Designing a nanobody against a grass pentacotripeptide-repeat region

How do you grip a surface where positive and negative charges sit side by side, mixed with prolines, glycines and a leucine? Charged partners must be placed precisely, and any polar group that gives up its water needs a hydrogen bond in return. That is the problem at this helix-and-loop site on the pentacotripeptide-repeat region of a PRORP domain-containing protein from Poaceae. Nothing here rests on binding measurements: every structure and effect is a prediction.

Target: MENEYRILPTMEHYTCIVNMLSKAGMIDEAYGFVSKRKPLDSEPSVLRALLQACLVHRNARIGEIVAKRLIDLEPGNARNFVVLMEIYQNAGRLVEVEKEKKTMRDRGLSC

Starting nanobody: EVQLVESGGGVVQPGGSLRLSCVASRIDYILYYMAWYRQTPGNQRDWLATISSGGQTQYADSVKGRFTVSRDNAKNTVYLQMNSLRPEDTALYYCRDNRYRYWGQGTLVTVSS

The two are predicted to dock like this:
Amino acid sequence: MENEYRILPTMEHYTCIVNMLSKAGMIDEAYGFVSKRKPLDSEPSVLRALLQACLVHRNARIGEIVAKRLIDLEPGNARNFVVLMEIYQNAGRLVEVEKEKKTMRDRGLSC
Amino acid sequence: EVQLVESGGGVVQPGGSLRLSCVASRIDYILYYMAWYRQTPGNQRDWLATISSGGQTQYADSVKGRFTVSRDNAKNTVYLQMNSLRPEDTALYYCRDNRYRYWGQGTLVTVSS
């Protein structure tokens, strides 16, 4: 029935676990789960879900790490910069906000 | 360990074109989220273009309309077609696997009359 079955269900199971932990506000646990498992630590859908949870549950430390990982993975995706700048602004880290704005301008990115 | 290999660099006149290629050193390594960067002396590497495994592309504003990234999954190769080249495009060009953060060695492009 499934031709690529072993790869697809494994990623789906990992994503489900990350989503469950993230919805429960267990952000450190979700990040720990992701960071120990390649290539899960580089899967955009998983990282975006974790980042959204970081925003909802106000985990700036993990949110910064995940947003930077997404920017590295998807350099042309302006939304990742916007989220990172929001994290910095809420933390009063205005120098870092201006650095990210400069990078966006240099790349020609806009929301 | 995987090494990415760029080729196709050279010297061209302004307005000219080049096509760069990127392949993996191991036949069993599948290229995934791939990107092109360039670097001039004394500067950080600048992102130019990204192509996903499904062929979705993104471009830096500085190269939109002039550069096209593409892939041939049957040949496991990623390309950068560079048109309307300008002297400021002179740089060392790198491909990168952004998922696993592997870099190539770079291929030099010189645009001069």
């Amino acid at each position: 029935m499934e031709n690529e079955y072993r790869i697809l269900p494994t990623m789906e199971h990992y994503t489900c676990i990350v989503n469950m932990l993230s919805k429960a506000g267990m952000i450190d646990e979700a990040y720990g789960f992701v960071s120990k498992r390649k290539p899960l630590d580089s899967e955009p859908s998983v990282l975006r879900a974790l980042l959204q949870a970081c925003l909802v549950h106000r985990n700036a430390r993990i949110g910064e790490i995940v947003a930077k990982r997404l920017i590295d993975l998807e350099p042309g995706n302006a939304r990742n910069f916007v989220v990172l700048m929001e994290i910095y602004q809420n933390a009063g880290r205005l120098v870092e906000v201006e650095k990210e704005k400069k990078t966006m301008r240099d790349r020609g990115l806009s929301c | 360990e995987v090494q990415l290999v760029e080729s196709g660099g050279g010297v061209v006149q302004p307005g000219g074109s080049l096509r760069l290629s990127c392949v993996a050193s191991r036949i069993d390594y599948i290229l995934y989220y791939m990107a092109w960067y360039r670097q001039t002396p004394g500067n950080q590497r600048d992102w130019l273009a990204t192509i996903s495994s499904g062929g979705q592309t993104q471009y830096a504003d500085s190269v939109k309309g002039r550069f096209t990234v593409s892939r041939d999954n049957a040949k496991n190769t990623v390309y950068l077609q560079m048109n309307s080249l300008r002297p400021e495009d002179t740089a060392l060009y790198y491909c990168r696997d952004n998922r696993y953060r592997y870099w190539g060695q770079g291929t030099l492009v010189t645009v001069s009359s």

Numbering runs sequentially along each chain, with no antibody scheme. At the start, binder Y33 lies against target P44 and L73. In CDR3, R96 forms a salt bridge with target D72, N98 hydrogen-bonds to that residue's backbone, and R99 reaches target P39, S42 and R69. Framework W47 and D61, with CDR2 Q58, meet the target around P75, G76, R107 and G108.

Each mutant is built on and compared with the parent sequence, meaning the best design so far. All substitutions are in the binder.

1. D28T, in CDR1, leaves predicted affinity about the same. Neither aspartate nor threonine makes a steady contact with the target, which probably explains why losing the charge matters little. The parent sequence stays.

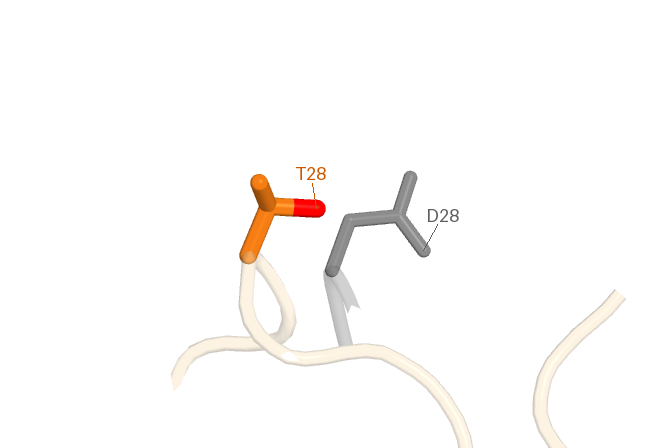
D28T with the old binder laid onto the new pose, old side chain gray and new orange; target residues, blue in the close-ups, are too distant to be drawn here. Here and below, any dashes link polar atoms that lie close in one sampled model; the text counts only contacts that most of the models share.

2. With R96S and N98G in CDR3, predicted affinity falls sharply, and the model cannot place the binder reliably. Serine cannot replace the salt bridge from R96 to target D72. Glycine lacks the side chain that N98 uses to bond to the D72 backbone and touch target L73. Either loss could be responsible.

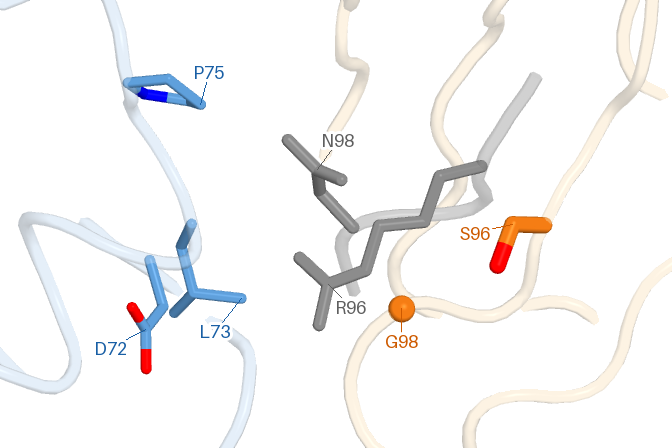
R96S and N98G, with target D72, L73 and P75.

3. Combining D28T and Y32R in CDR1 brings a large fall in predicted affinity, with no dependable pose. Binder Y32 only grazes target E43, and D28T alone is neutral. An arginine near a glutamate looks reasonable, so the contacts don't explain this result.

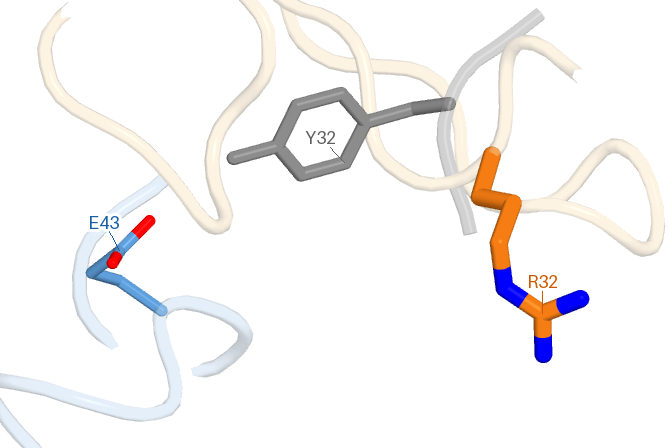
Y32R, with target E43.

4. Predicted affinity rises with Q56S in CDR2 and R99G in CDR3. Position 56 has no steady contact before or after. G99 gives up the arginine's packing on target P39 and S42 but keeps the backbone hydrogen bonds to S42 and R69, while binder Y32 settles against S42. Removing bulk may let the loops sit closer, though neither substitution is tested alone. This becomes the parent sequence.

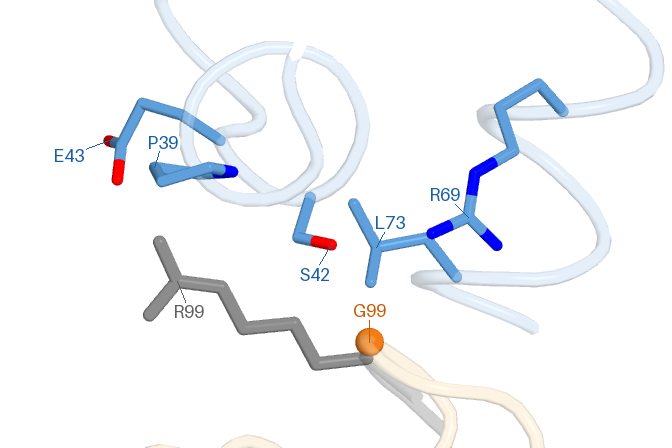
R99G, with target P39, S42, E43, R69 and L73.

5. Q58K in CDR2 plus R101F in CDR3 makes predicted affinity fall steeply, leaving the pose uncertain. In the parent sequence, Q58 rests on target G76, and R101 packs against target R69 despite their like charges while forming a salt bridge with D72. Phenylalanine cannot make that bridge, and lysine adds charge beside the target loop; either may hurt.

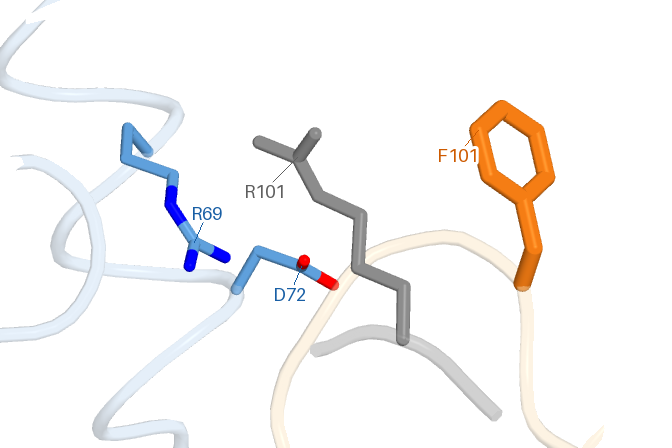
R101F laid onto the earlier design's pose, with target R69 and D72.

6. R96W and Y100I, both in CDR3, send predicted affinity far down. No reliable complex emerges. Tryptophan removes the charge paired with target D72, and isoleucine replaces the ring lying against target K38. The lost salt bridge is a plausible cause, but the effects can't be separated.

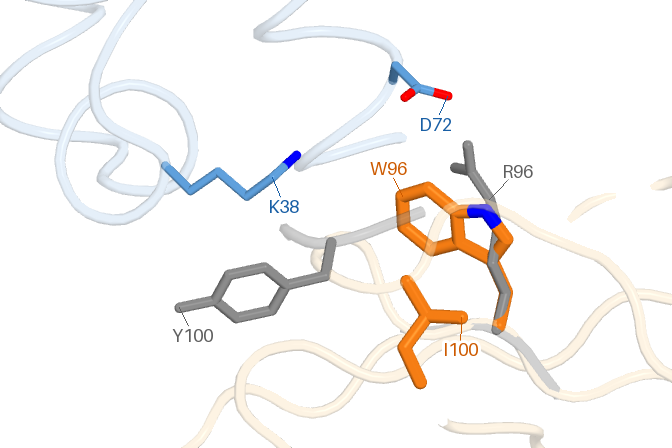
R96W and Y100I laid onto the earlier design's pose, with target K38 and D72.

7. For N98G alone, predicted affinity falls heavily and the binder has no well-defined placement. In the parent sequence, N98 bonds through its backbone to target R69, bonds to the backbone of D72 and packs on L73. Glycine removes the side chain and probably loosens the loop, so this asparagine appears to be an anchor.

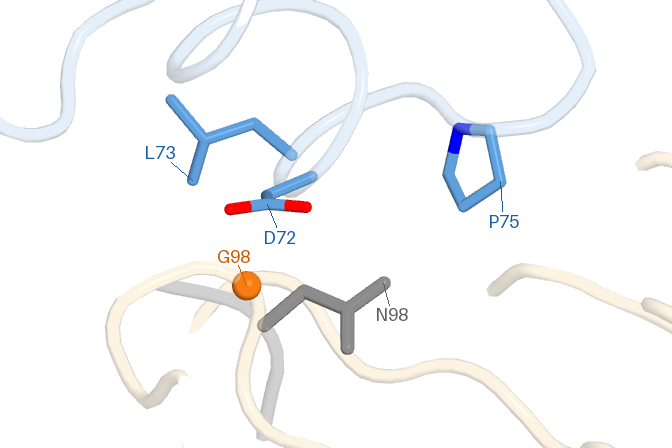
N98G, with target D72, L73 and P75.

8. Y33W in CDR1 produces a steep fall in predicted affinity and no trustworthy pose. The tyrosine fits against target P44 and L73. Tryptophan is also aromatic, but its larger ring system may not fit that space.

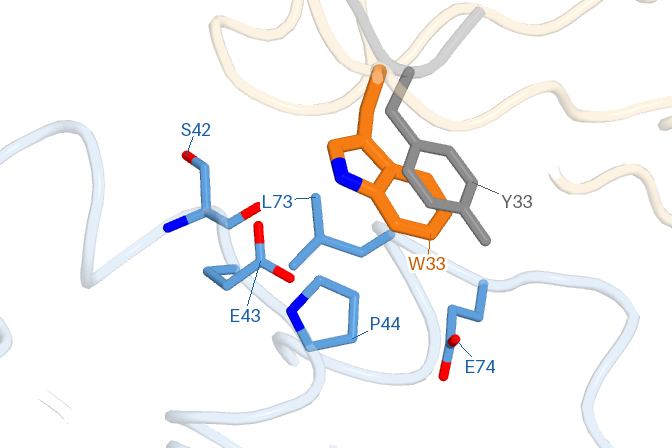
Y33W, with target S42, E43, P44, L73 and E74.

9. Predicted affinity holds roughly steady with Y33H. Histidine keeps the packing on target L73 and loses P44, while binder Q58 gains a hydrogen bond to the backbone of target G76. A smaller ring seems acceptable, but the parent sequence keeps its tyrosine.

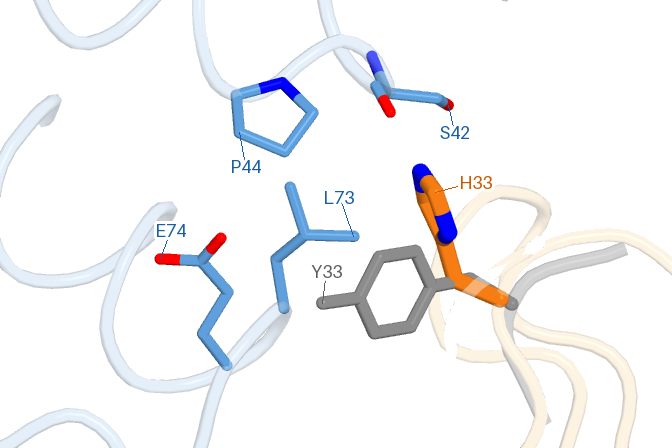
Y33H, with target S42, P44, L73 and E74.

10. When Y33D is paired with Q58V, predicted affinity falls a long way, and the model finds no convincing arrangement. Aspartate puts a charge where a ring covers nonpolar target P44 and L73, likely a poor trade. Valine also shortens the side chain touching target G76, so the blame may be shared.

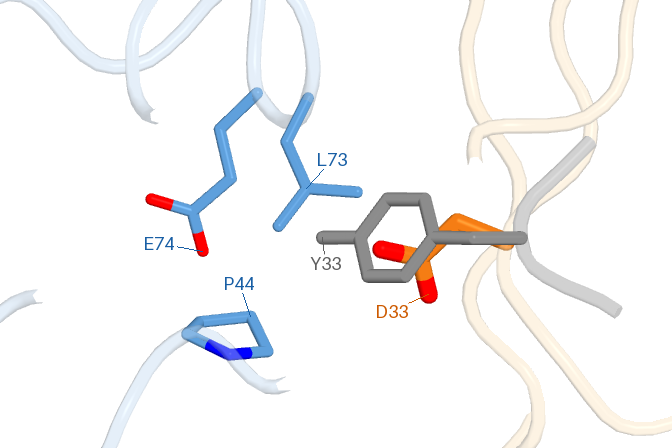
Y33D laid onto the earlier design's pose, with target P44, L73 and E74.

11. N98L with R101W gives a large fall in predicted affinity. The pose is unresolved. Leucine is close to asparagine in size but cannot hydrogen-bond through its side chain, and tryptophan cannot form a salt bridge. Both substitutions remove polar partners of target D72, which extra hydrophobic surface apparently does not make up for.

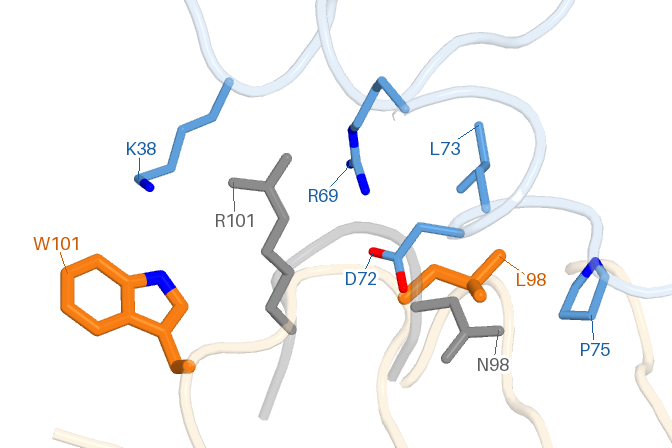
N98L and R101W laid onto the earlier design's pose, with target K38, R69, D72, L73 and P75.

12. Under Y32F and R96K, predicted affinity falls, though less drastically. F32 still packs on target S42, and K96 still pairs with target D72. The contacts give no clear cause; arginine's broader hydrogen-bonding group or the tyrosine hydroxyl may contribute something. The parent sequence is unchanged.

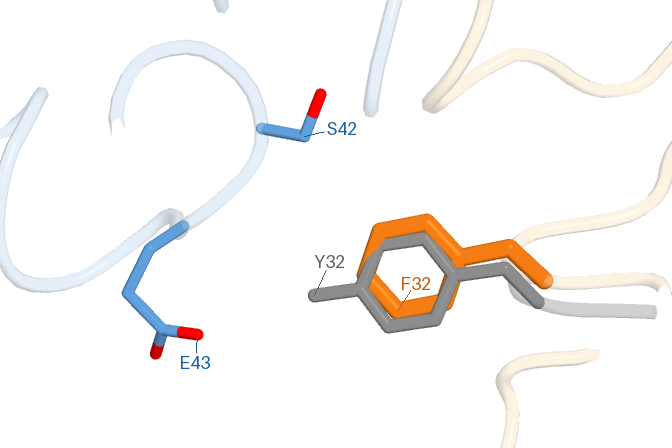
Y32F, with target S42 and E43.

13. Y32W makes little difference to predicted affinity. Tryptophan keeps the packing on target S42 and adds a hydrogen bond to its backbone, without an overall gain. Position 32 seems to have more room than its neighbor 33, but the substitution is not kept.

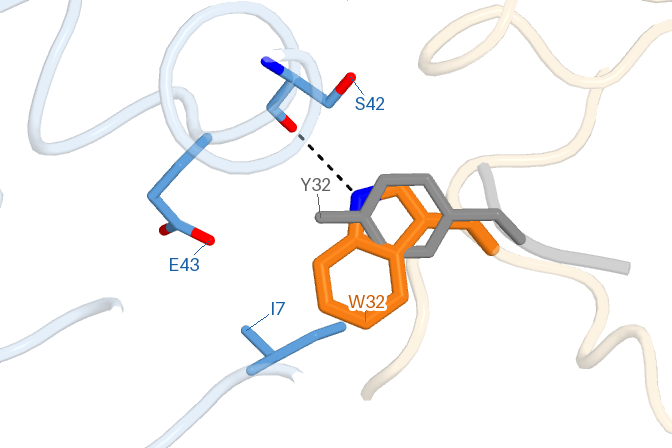
Y32W, with target I7, S42 and E43.

14. Predicted affinity falls sharply with G99L and Y100H in CDR3. L99 packs on target S42 and keeps its backbone bond to R69, but loses the one to S42. H100 no longer holds target K38. Binder Y32 also leaves S42, and N98 loses its hydrogen bonds to target R69 and D72. A branched side chain at 99 may displace the loop, although Y100H could contribute.

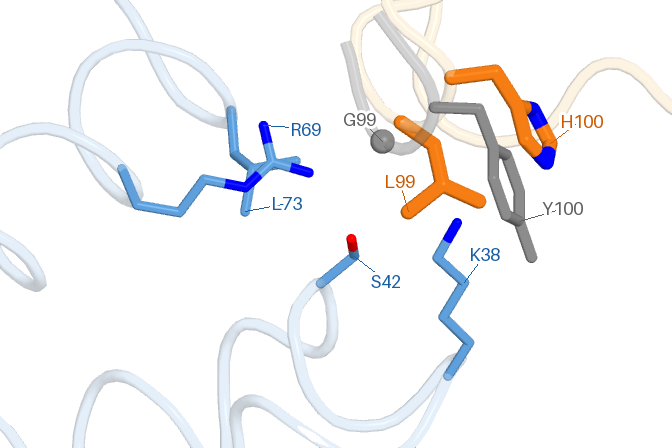
G99L and Y100H, with target K38, S42, R69 and L73.

15. R96N together with N98F causes a deep fall in predicted affinity, with no credible docking. Asparagine is too short and uncharged to reproduce the salt bridge to target D72, and phenylalanine has no side-chain donor for its backbone. This fits the earlier signs that D72 needs polar partners.

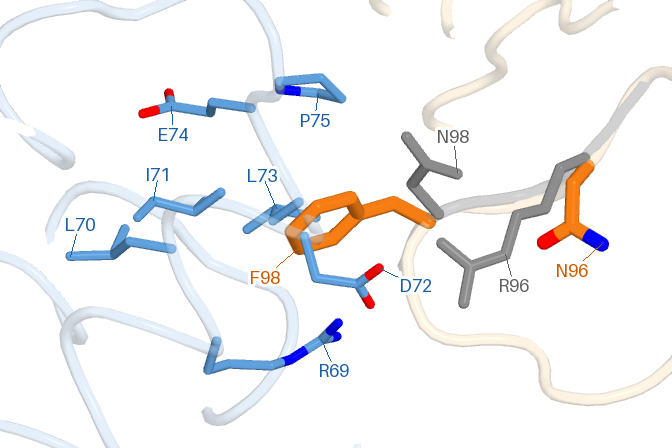
R96N and N98F laid onto the earlier design's pose, with target R69, D72, L73 and their neighbors.

16. With Y32R alone, predicted affinity rises. The arginine only brushes target S42 and E43, but binder Y33 gains a hydrogen bond to E43. Positive charge near that glutamate may help. Mutant 3 fares badly with the same substitution, but it also carries D28T and lacks Q56S and R99G, so context appears to matter. Y32R joins the parent sequence.

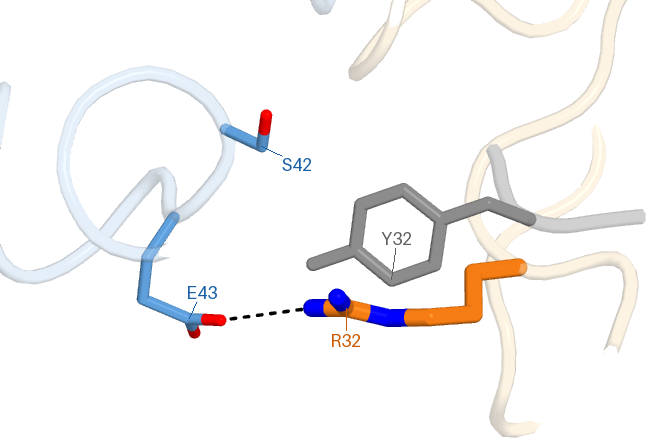
Y32R, with target S42 and E43.

17. D28T plus Y100R makes predicted affinity fall markedly. Position 28 remains out of contact, while R100 loses the tyrosine's packing on target K38 and S42. No new contact replaces it, which may account for the large drop.

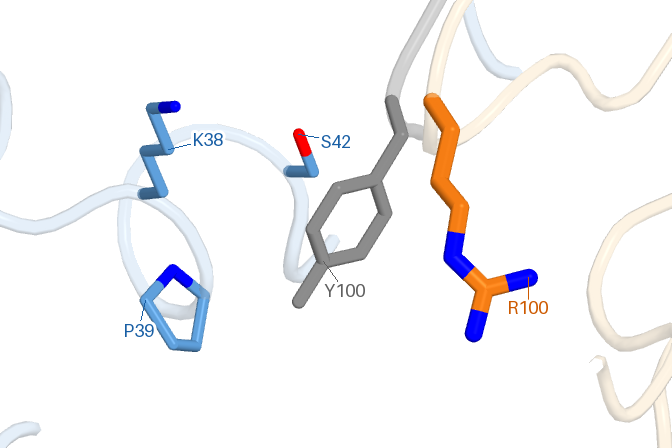
Y100R, with target K38, P39 and S42.

18. I30P in CDR1 plus Y100R makes predicted affinity rise. Neither new residue touches the target steadily, but binder Y29 now packs on target K38 and P39, and R32 on P39. The hydrogen bonds from Y33 to target E43 and from G99 to target S42 are lost. Comparison with mutant 17 suggests that proline reshapes CDR1 so that Y29 takes over at K38, although I30P is never tested alone. Both substitutions are kept.

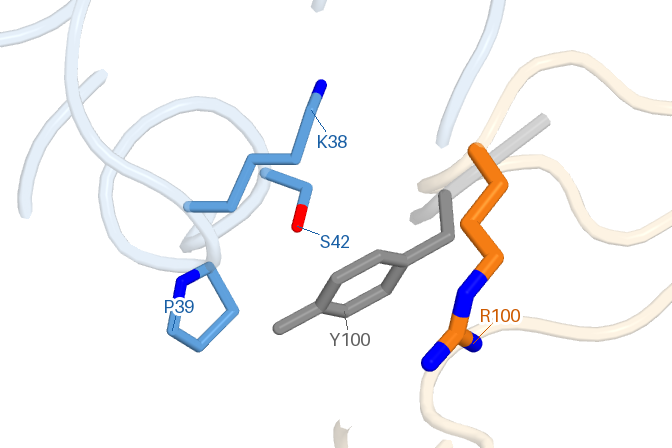
Y100R, with target K38, P39 and S42.

Mutant 18 is the best design overall. It carries I30P, Y32R, Q56S, R99G and Y100R, and its predicted affinity is far above that of the start, with a confidently modelled interface.

Final nanobody: EVQLVESGGGVVQPGGSLRLSCVASRIDYPLRYMAWYRQTPGNQRDWLATISSGGSTQYADSVKGRFTVSRDNAKNTVYLQMNSLRPEDTALYYCRDNGRRYWGQGTLVTVSS

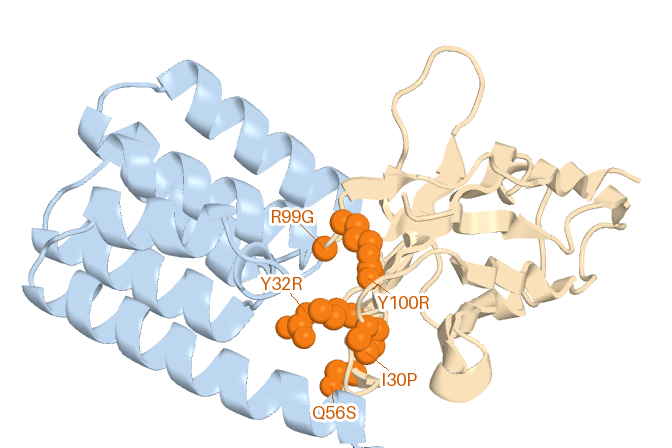
The final complex, target pale blue and binder pale orange, with side chains that differ from the start as orange spheres.

So what does this target want? The predictions favor polar partners around target D72: arginine at binder 96 for the salt bridge, and asparagine at 98 to bond to the backbone of target D72 and L73. The evidence is most direct for N98. They favor glycine at 99, whose backbone meets target R69, and retaining R101 against R69, though these positions are only changed alongside others.

In CDR1, they favor a moderate ring at 33, tyrosine or histidine, by target P44 and L73. In the final context, R32 forms a salt bridge with target E43, and Y29, next to P30, covers target K38 and P39. Binder W47, T50, Q58 and D61 complete the interface at target P75, G76, R107 and G108; of these only Q58 is varied, and never alone.

The predictions argue against tryptophan at 33 and glycine at 98 and, less directly, against acid at 33, hydrophobic replacements at 96, 98 or 101, leucine at 99, and leaving target K38 without an aromatic partner.